# Side-chain substitutions in a minibinder against an Acinetobacter DUF4468 protein

The site on this DUF4468 domain-containing protein from Acinetobacter modestus poses a problem of mixed chemistry. Its helices present methionine, leucine and isoleucine among lysines and amides, next to strands with exposed backbone. A binder has to cover the nonpolar surface while accommodating the polar groups around it.

Target sequence: MSNFQKAILICITTLSISACNNPFKNKFEAEFCWAESAKKSEYDVIKQNIDLFAVNAAKKYWTESGLEWTPTETEKVKKMLRYKITNHYVKAVSEDGNSISCGATVNVLINAGTEEKTALSTTSNMVFDLYKSENNTFTTIITENDLIKLKALMNIVSMNDALQNQASEYWNESSKN

Starting 72-residue minibinder: EEEEESEEEREALLESAATALKYLKEALEEAKDDPELVEEVKNFAIRLIKSFAKDEDNGDFYRRLAEFVKEL

Predicted structure:
Amino acid sequence: MSNFQKAILICITTLSISACNNPFKNKFEAEFCWAESAKKSEYDVIKQNIDLFAVNAAKKYWTESGLEWTPTETEKVKKMLRYKITNHYVKAVSEDGNSISCGATVNVLINAGTEEKTALSTTSNMVFDLYKSENNTFTTIITENDLIKLKALMNIVSMNDALQNQASEYWNESSKN
Amino acid sequence: EEEEESEEEREALLESAATALKYLKEALEEAKDDPELVEEVKNFAIRLIKSFAKDEDNGDFYRRLAEFVKEL
């Protein structure tokens, strides 16, 4: 027992020099779900997907109405959208610590017609799976089911265009002479 | 002249509403396997339509359209 206790003490001293500096540097910990880098990754993924869905919905209306789509229209659609992600929590940390599932409340605000009185919002609880990547970056994945929900909601952009702009050649703003 | 423009405006409103409902139906079809999402899409559409009801000349039209969407 005495020699075994001495060997354990020596191993602990050696491990504390090496282990304290290294074993946990590359593993996700629960508080990572509200780290600024995780929040930014989640925001970027949400924005990228929802901007795309909204632009594609608006393009569909324009194309079916015989109107020409330009980069100006793309920027107008993107300016209609605001994103907030709040209430971050840990859903799960993988056993090996190389991935983490973070839940959050995603709020998408749509300023239809760019006026506050027409602002619409939706709120969804979403789960983000974060995987460590090379170069100290992260890959963030939203489930396909959650993406389908967001895509369906963005069809409202097509409805807004149809309600606001009666794609009439008679009184298009570009032809008001 | 004013009567002709009023009839054209009414027809344009009906056409825009029919087009808006077409896109709503597409959204509802995409959401059909998720009853909670279906309700969310309907509520989103209703709020959008009601935002147009502030137009005193056409407010009744948009309120009726919103009621129609509630029953889908």

All structures were computed, and every binding outcome was a judgment drawn from those models, not a measurement. The binder met the site with its first two helices. Each variant was built on and compared with the incumbent, the best design up to that point. Substitutions always refer to the binder.

## 1. Y23W + A27L

In the first helix, Y23 lay against target K60, Y61, E64 and S158 and hydrogen-bonded to E64, while A27 touched target N155. With both enlarged, the variant was a much poorer predicted binder. No reliable complex emerged. Crowding was a plausible cause, though it could not be assigned to either substitution.

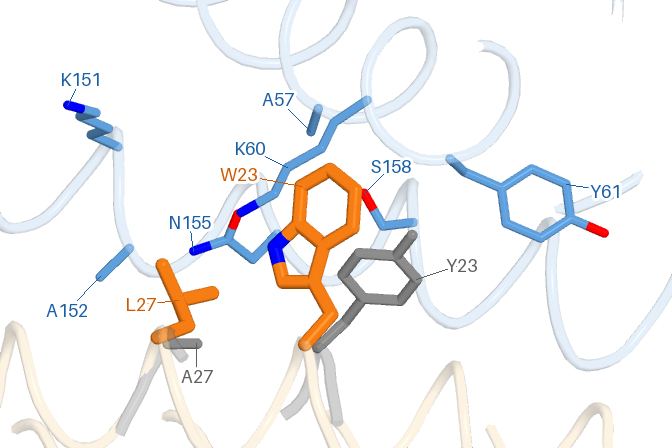
Y23W + A27L laid onto the incumbent's pose near target K60, Y61, N155 and S158, with old side chains gray, new ones orange and target residues blue. Dashes in these pictures mark polar contacts in a single prediction; the text counts only contacts that most of the models share.

## 2. T19F + E26D

Also in the first helix, T19 rested on target Y61 and A162, and E26 formed a salt bridge with target K60. Predicted binding was weaker after the two were replaced. D26 kept the salt bridge, but F19 only grazed target Y61, A162 and Q166. The ring may have fitted less well than the compact threonine, although its effect was not isolated.

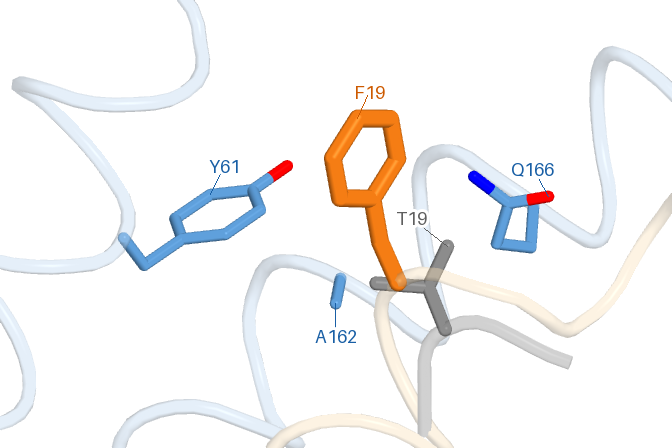
T19F with target Y61, A162 and Q166.

## 3. A17N + Y23H

A17, in the first helix, had no steady contact with the target, whereas Y23 sat among target K60, Y61, E64 and S158. This pair left predicted binding far weaker, and the binder's position became uncertain. Histidine probably could not match the reach and surface of tyrosine. Asparagine, which favors helices less than alanine does, may also have contributed.

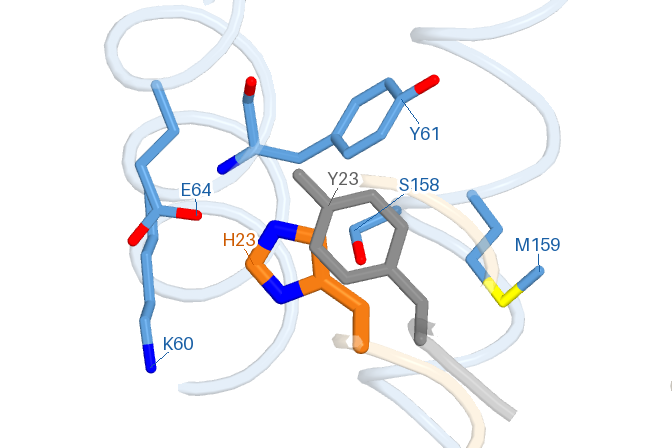
Y23H with target K60, Y61, E64, S158 and M159.

## 4. E26Q

This substitution exchanged the carboxylate paired with target K60 for a neutral amide of similar size. The result was a poorer predicted binder. Q26 merely brushed target K60 and N155, and binder Y23 lost its contact with K60. Because the shape had hardly changed, the negative charge appeared to be what held the lysine in place.

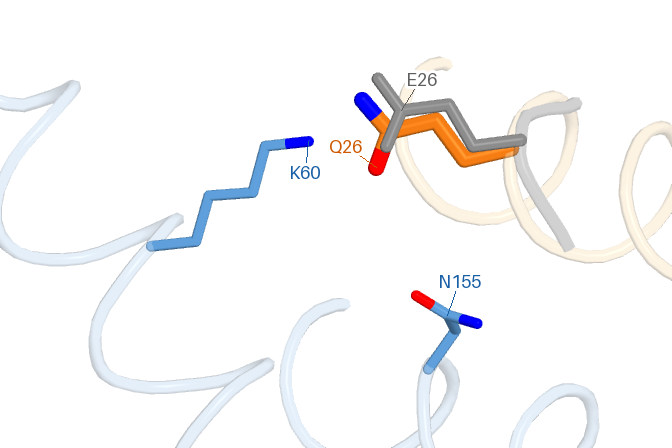
E26Q with target K60 and N155.

## 5. E30Q + L48H

E30 in the first helix touched target A152 and formed a salt bridge with target K151. L48 in the second nestled among target L120, M159, N160 and L163. Predicted binding fell to a much weaker level, with no trustworthy model of the complex. A polar imidazole in those largely nonpolar surroundings was a likely liability, but the charge at position 30 had been removed at the same time.

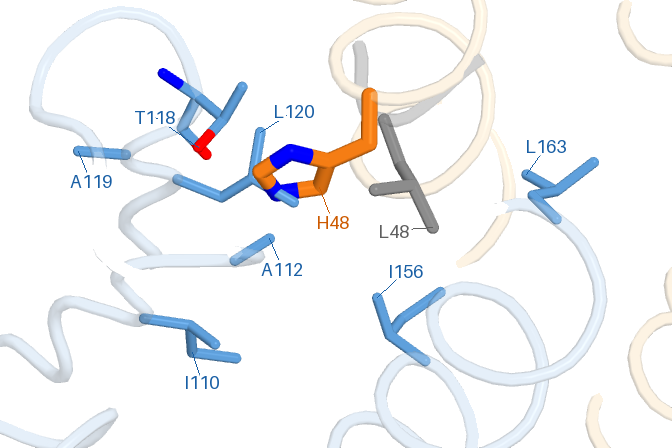
L48H laid onto the incumbent's pose near target I110, A112, L120, I156 and L163.

## 6. E40K

E40, in the second helix, hydrogen-bonded to target T122 and lay against target L153. Reversing its charge produced a far poorer predicted binder that could not be placed with confidence. Lysine cannot accept a hydrogen bond from a hydroxyl as glutamate can, which suggested that this part of the strand called for an acceptor or a negative charge.

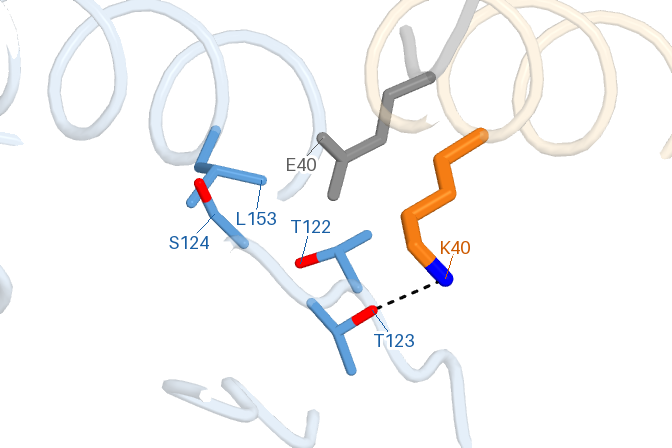
E40K with target T122, T123, S124 and L153.

## 7. L24K + R47V

L24 in the first helix touched target M159, and R47 in the second hydrogen-bonded to the backbone of target S121. The variant had much weaker predicted binding and no well-defined pose. Lysine brought a charge to a nonpolar patch, and valine had no side-chain donor for the strand. Either change could have been responsible.

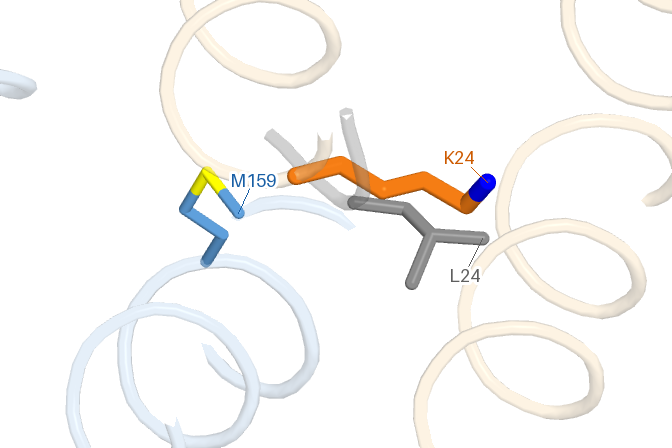
L24K with target M159.

## 8. A27H + L37Y

A27 faced target N155, and L37, in the second helix, leaned on target K149. Placing rings at both positions gave a much poorer predicted binder, whose docking remained unresolved. This echoed variant 1 and was consistent with limited room at position 27, although neither variant tested that position alone.

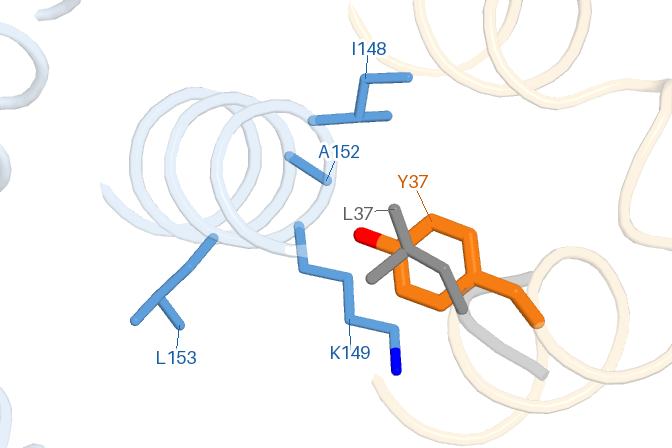
L37Y with target I148, K149, A152 and L153.

## 9. L37F + L48H

Here the leucine beside target K149 was replaced along with the leucine among target L120, M159, N160 and L163. Predicted binding was far weaker, and no dependable interface formed. The recurrence of L48H from variant 5 strengthened the case against histidine there. Position 37 remained suspect too, since a ring there had also featured in variant 8.

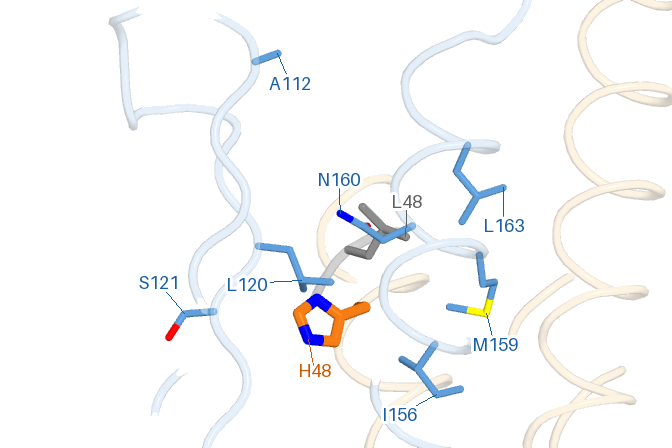
L48H with target L120, I156, M159, N160 and L163.

## 10. E40K + F52N

The charge reversal opposite target T122 was combined with replacement of F52, a second-helix residue that covered target L163 and Q164. The combination was a much poorer predicted binder with no convincing pose. Asparagine offered less nonpolar surface, but E40K alone had already had this effect, so little could be learned about position 52.

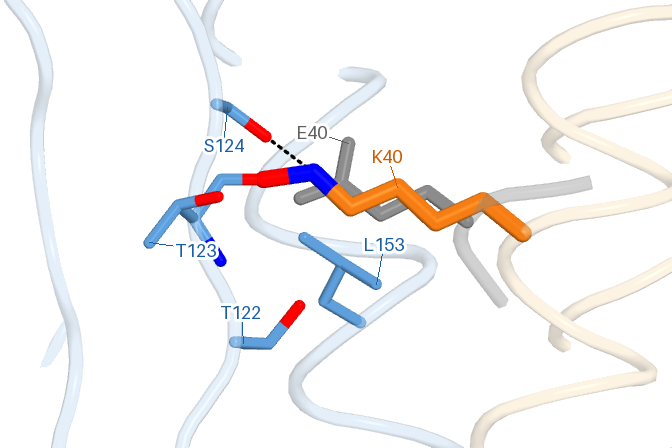
E40K with target T122, T123, S124 and L153.

## 11. A45H + R47N

In the second helix, A45 sat against target M159, while R47 reached the backbone of target S121. Substituting both made predicted binding much weaker and left the arrangement of the chains in doubt. Histidine may have been too bulky beside the methionine, or asparagine too short to reach the strand.

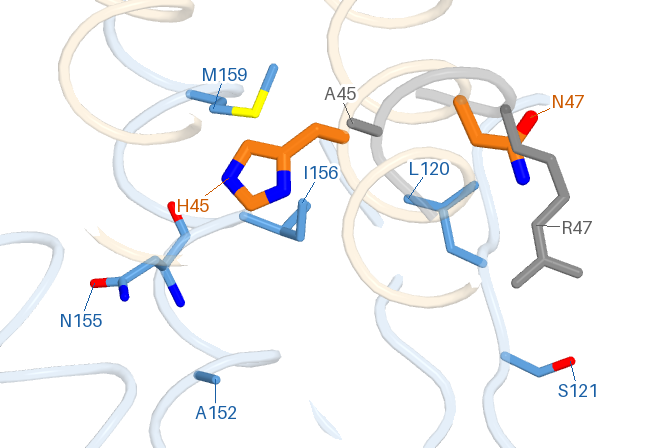
A45H + R47N laid onto the incumbent's pose near target L120, S121, I156 and M159.

## 12. R47Y + K54R

R47 supplied the hydrogen bond to target S121, whereas K54, in a loop, made no consistent target contact. This variant proved a far poorer predicted binder and lacked a credible bound structure. Since K54R was conservative, losing R47 was the likelier cause. That reading fitted variants 7 and 11, though each also carried another substitution.

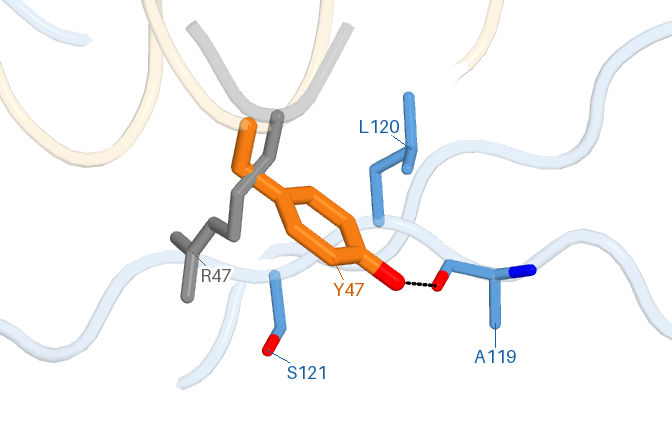
R47Y with target A119, L120 and S121.

## 13. A20V

The methyl group of A20, in the first helix, fitted against target M159 and L163. With valine in its place, predicted binding was much weaker, and the complex could no longer be modelled reliably. The sensitivity to such a small addition suggested that the helices approached too closely here for a branched side chain. Valine's lower helix propensity may have added to the cost.

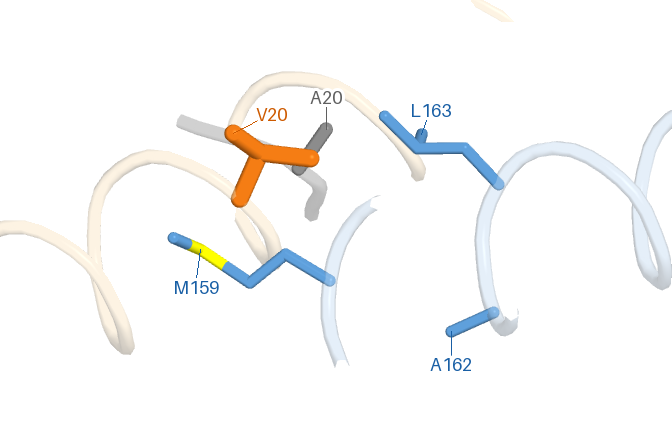
A20V with target M159, A162 and L163.

## 14. E30I + D57E

E30 touched target A152 and paired with target K151, while D57, in a loop, had no steady target partner. The variant was a better predicted binder and became the incumbent. I30 gave up the salt bridge but stayed against A152, and E57 made a backbone hydrogen bond with target W171. Binder I49, N58 and F61 gained contacts with target L163, W171 and Y170, respectively.

The benefit could have come from nonpolar packing at position 30, the new contacts around the loop, or both. The K151 salt bridge was evidently dispensable in this setting, which pointed further toward L48H as the problem in variant 5.

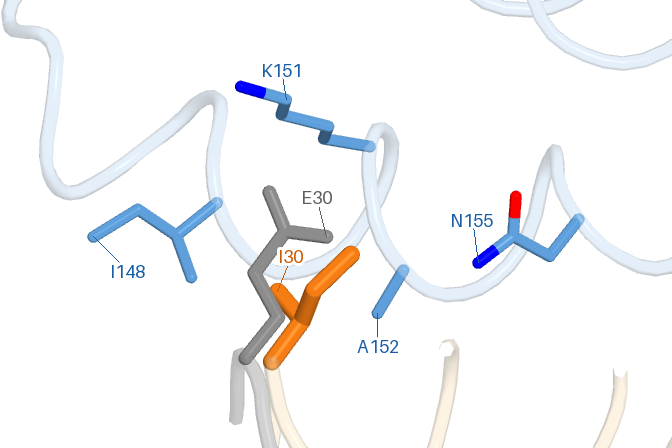
E30I with target I148, K151, A152 and N155.

## 15. E26D

On the incumbent carrying E30I + D57E, the glutamate paired with target K60 was shortened by one methylene. Predicted binding was stronger, and the substitution was carried forward. D26 preserved the salt bridge, and it now both touched and hydrogen-bonded to target Y61.

Nearby contacts shifted as well. Binder S16 gained a hydrogen bond to the backbone of target A162, K22 settled against target Y61, and Y23 reached target A57. In exchange, T19 left Y61, and K22 and Y23 lost their polar links to target E64. The shorter acid apparently let the helix seat differently while retaining the charge that E26Q had removed. The weaker prediction for variant 2 therefore probably reflected T19F, although the background also differed.

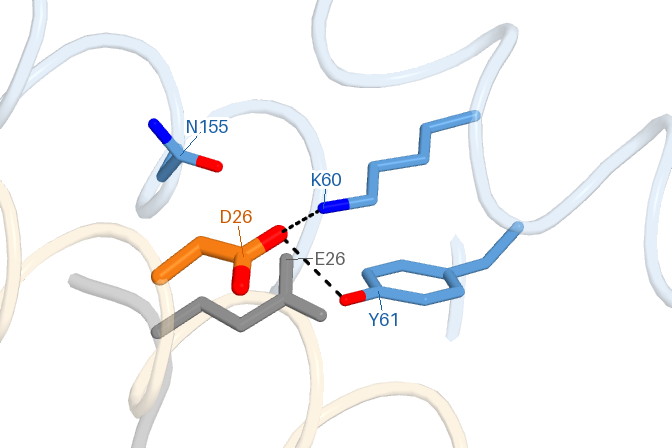
E26D with target K60, Y61 and N155.

## 16. E8R

E8, early in the first helix, made only glancing contact with target Y170. Arginine left predicted binding essentially unchanged, and the substitution was not kept. R8 did form a salt bridge with target E173. An ion pair at the edge of an interface competes with water, which may explain why it brought no clear benefit.

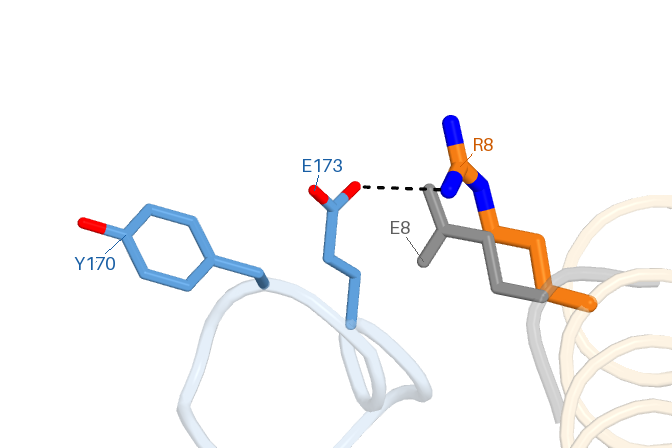
E8R with target Y170 and E173.

## 17. L48V + F52Y

In the incumbent's second helix, L48 contacted target L120, I156, M159 and N160, and F52 lay against target G113, T114, L163 and Q164. Changing both yielded a better predicted binder, which replaced the incumbent. V48 retained its contacts except with I156. Y52 kept those of phenylalanine, extended to target A112 and A167, and hydrogen-bonded to both the side chain and backbone of target N160.

Binder V41 now touched target I156 and S51 touched target A112, while L24 lost target M159 and F44 lost target L120. The new hydroxyl offered a plausible explanation for the gain, but the smaller, still nonpolar valine may have helped the ring settle. Their contributions were not separated.

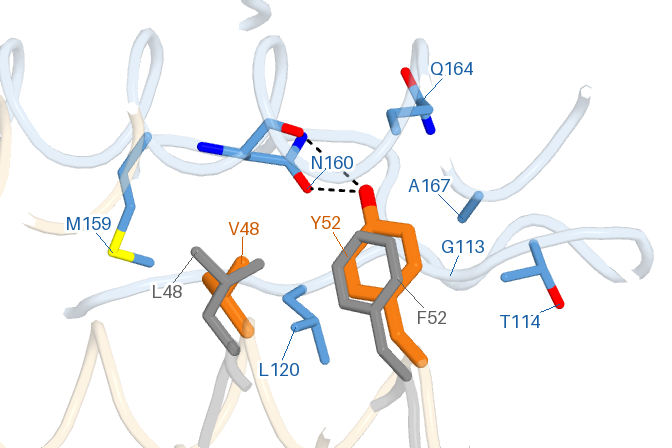
L48V + F52Y with target G113, T114, L120, M159, N160, Q164 and A167.

## What the predictions favored at this site

Variant 17 was the best design overall, carrying E26D + E30I + L48V + F52Y + D57E. It was a far better predicted binder than the starting design, and its interface was modelled with confidence.

Final sequence: EEEEESEEEREALLESAATALKYLKDALEIAKDDPELVEEVKNFAIRVIKSYAKDEENGDFYRRLAEFVKEL

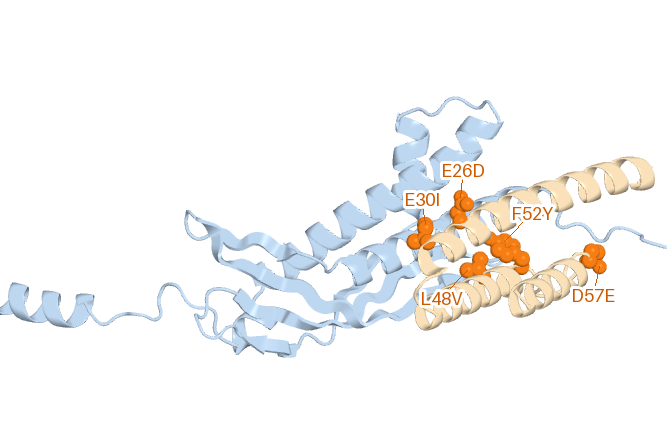
The final complex, with the target pale blue, the binder pale orange and side chains that differ from the start shown as orange spheres.

The predictions favored a close-fitting nonpolar center, with binder A20, A45, V48 and I49 around target M159, and V41 and F44 against target I156. Position 20 preferred alanine to valine. Paired substitutions suggested, less firmly, keeping alanine at 27 and 45, tyrosine at 23, a compact residue at 19 and aliphatic side chains at 24, 37 and 48. Position 30 accepted a nonpolar residue against target K151 and A152.

Around that center, the models favored well-placed polar groups. Position 26 needed an acid for target K60, preferably an aspartate that also engaged target Y61. E40 and R47 held the target strand, at S124 and S121 in the final model, and Y52 combined ring packing with hydrogen bonds to target N160. The clearest changes to avoid were branching at 20, a neutral amide at 26 and lysine at 40, followed by histidine at 48 and loss of arginine at 47. An extra salt bridge from peripheral position 8 offered no clear predicted advantage.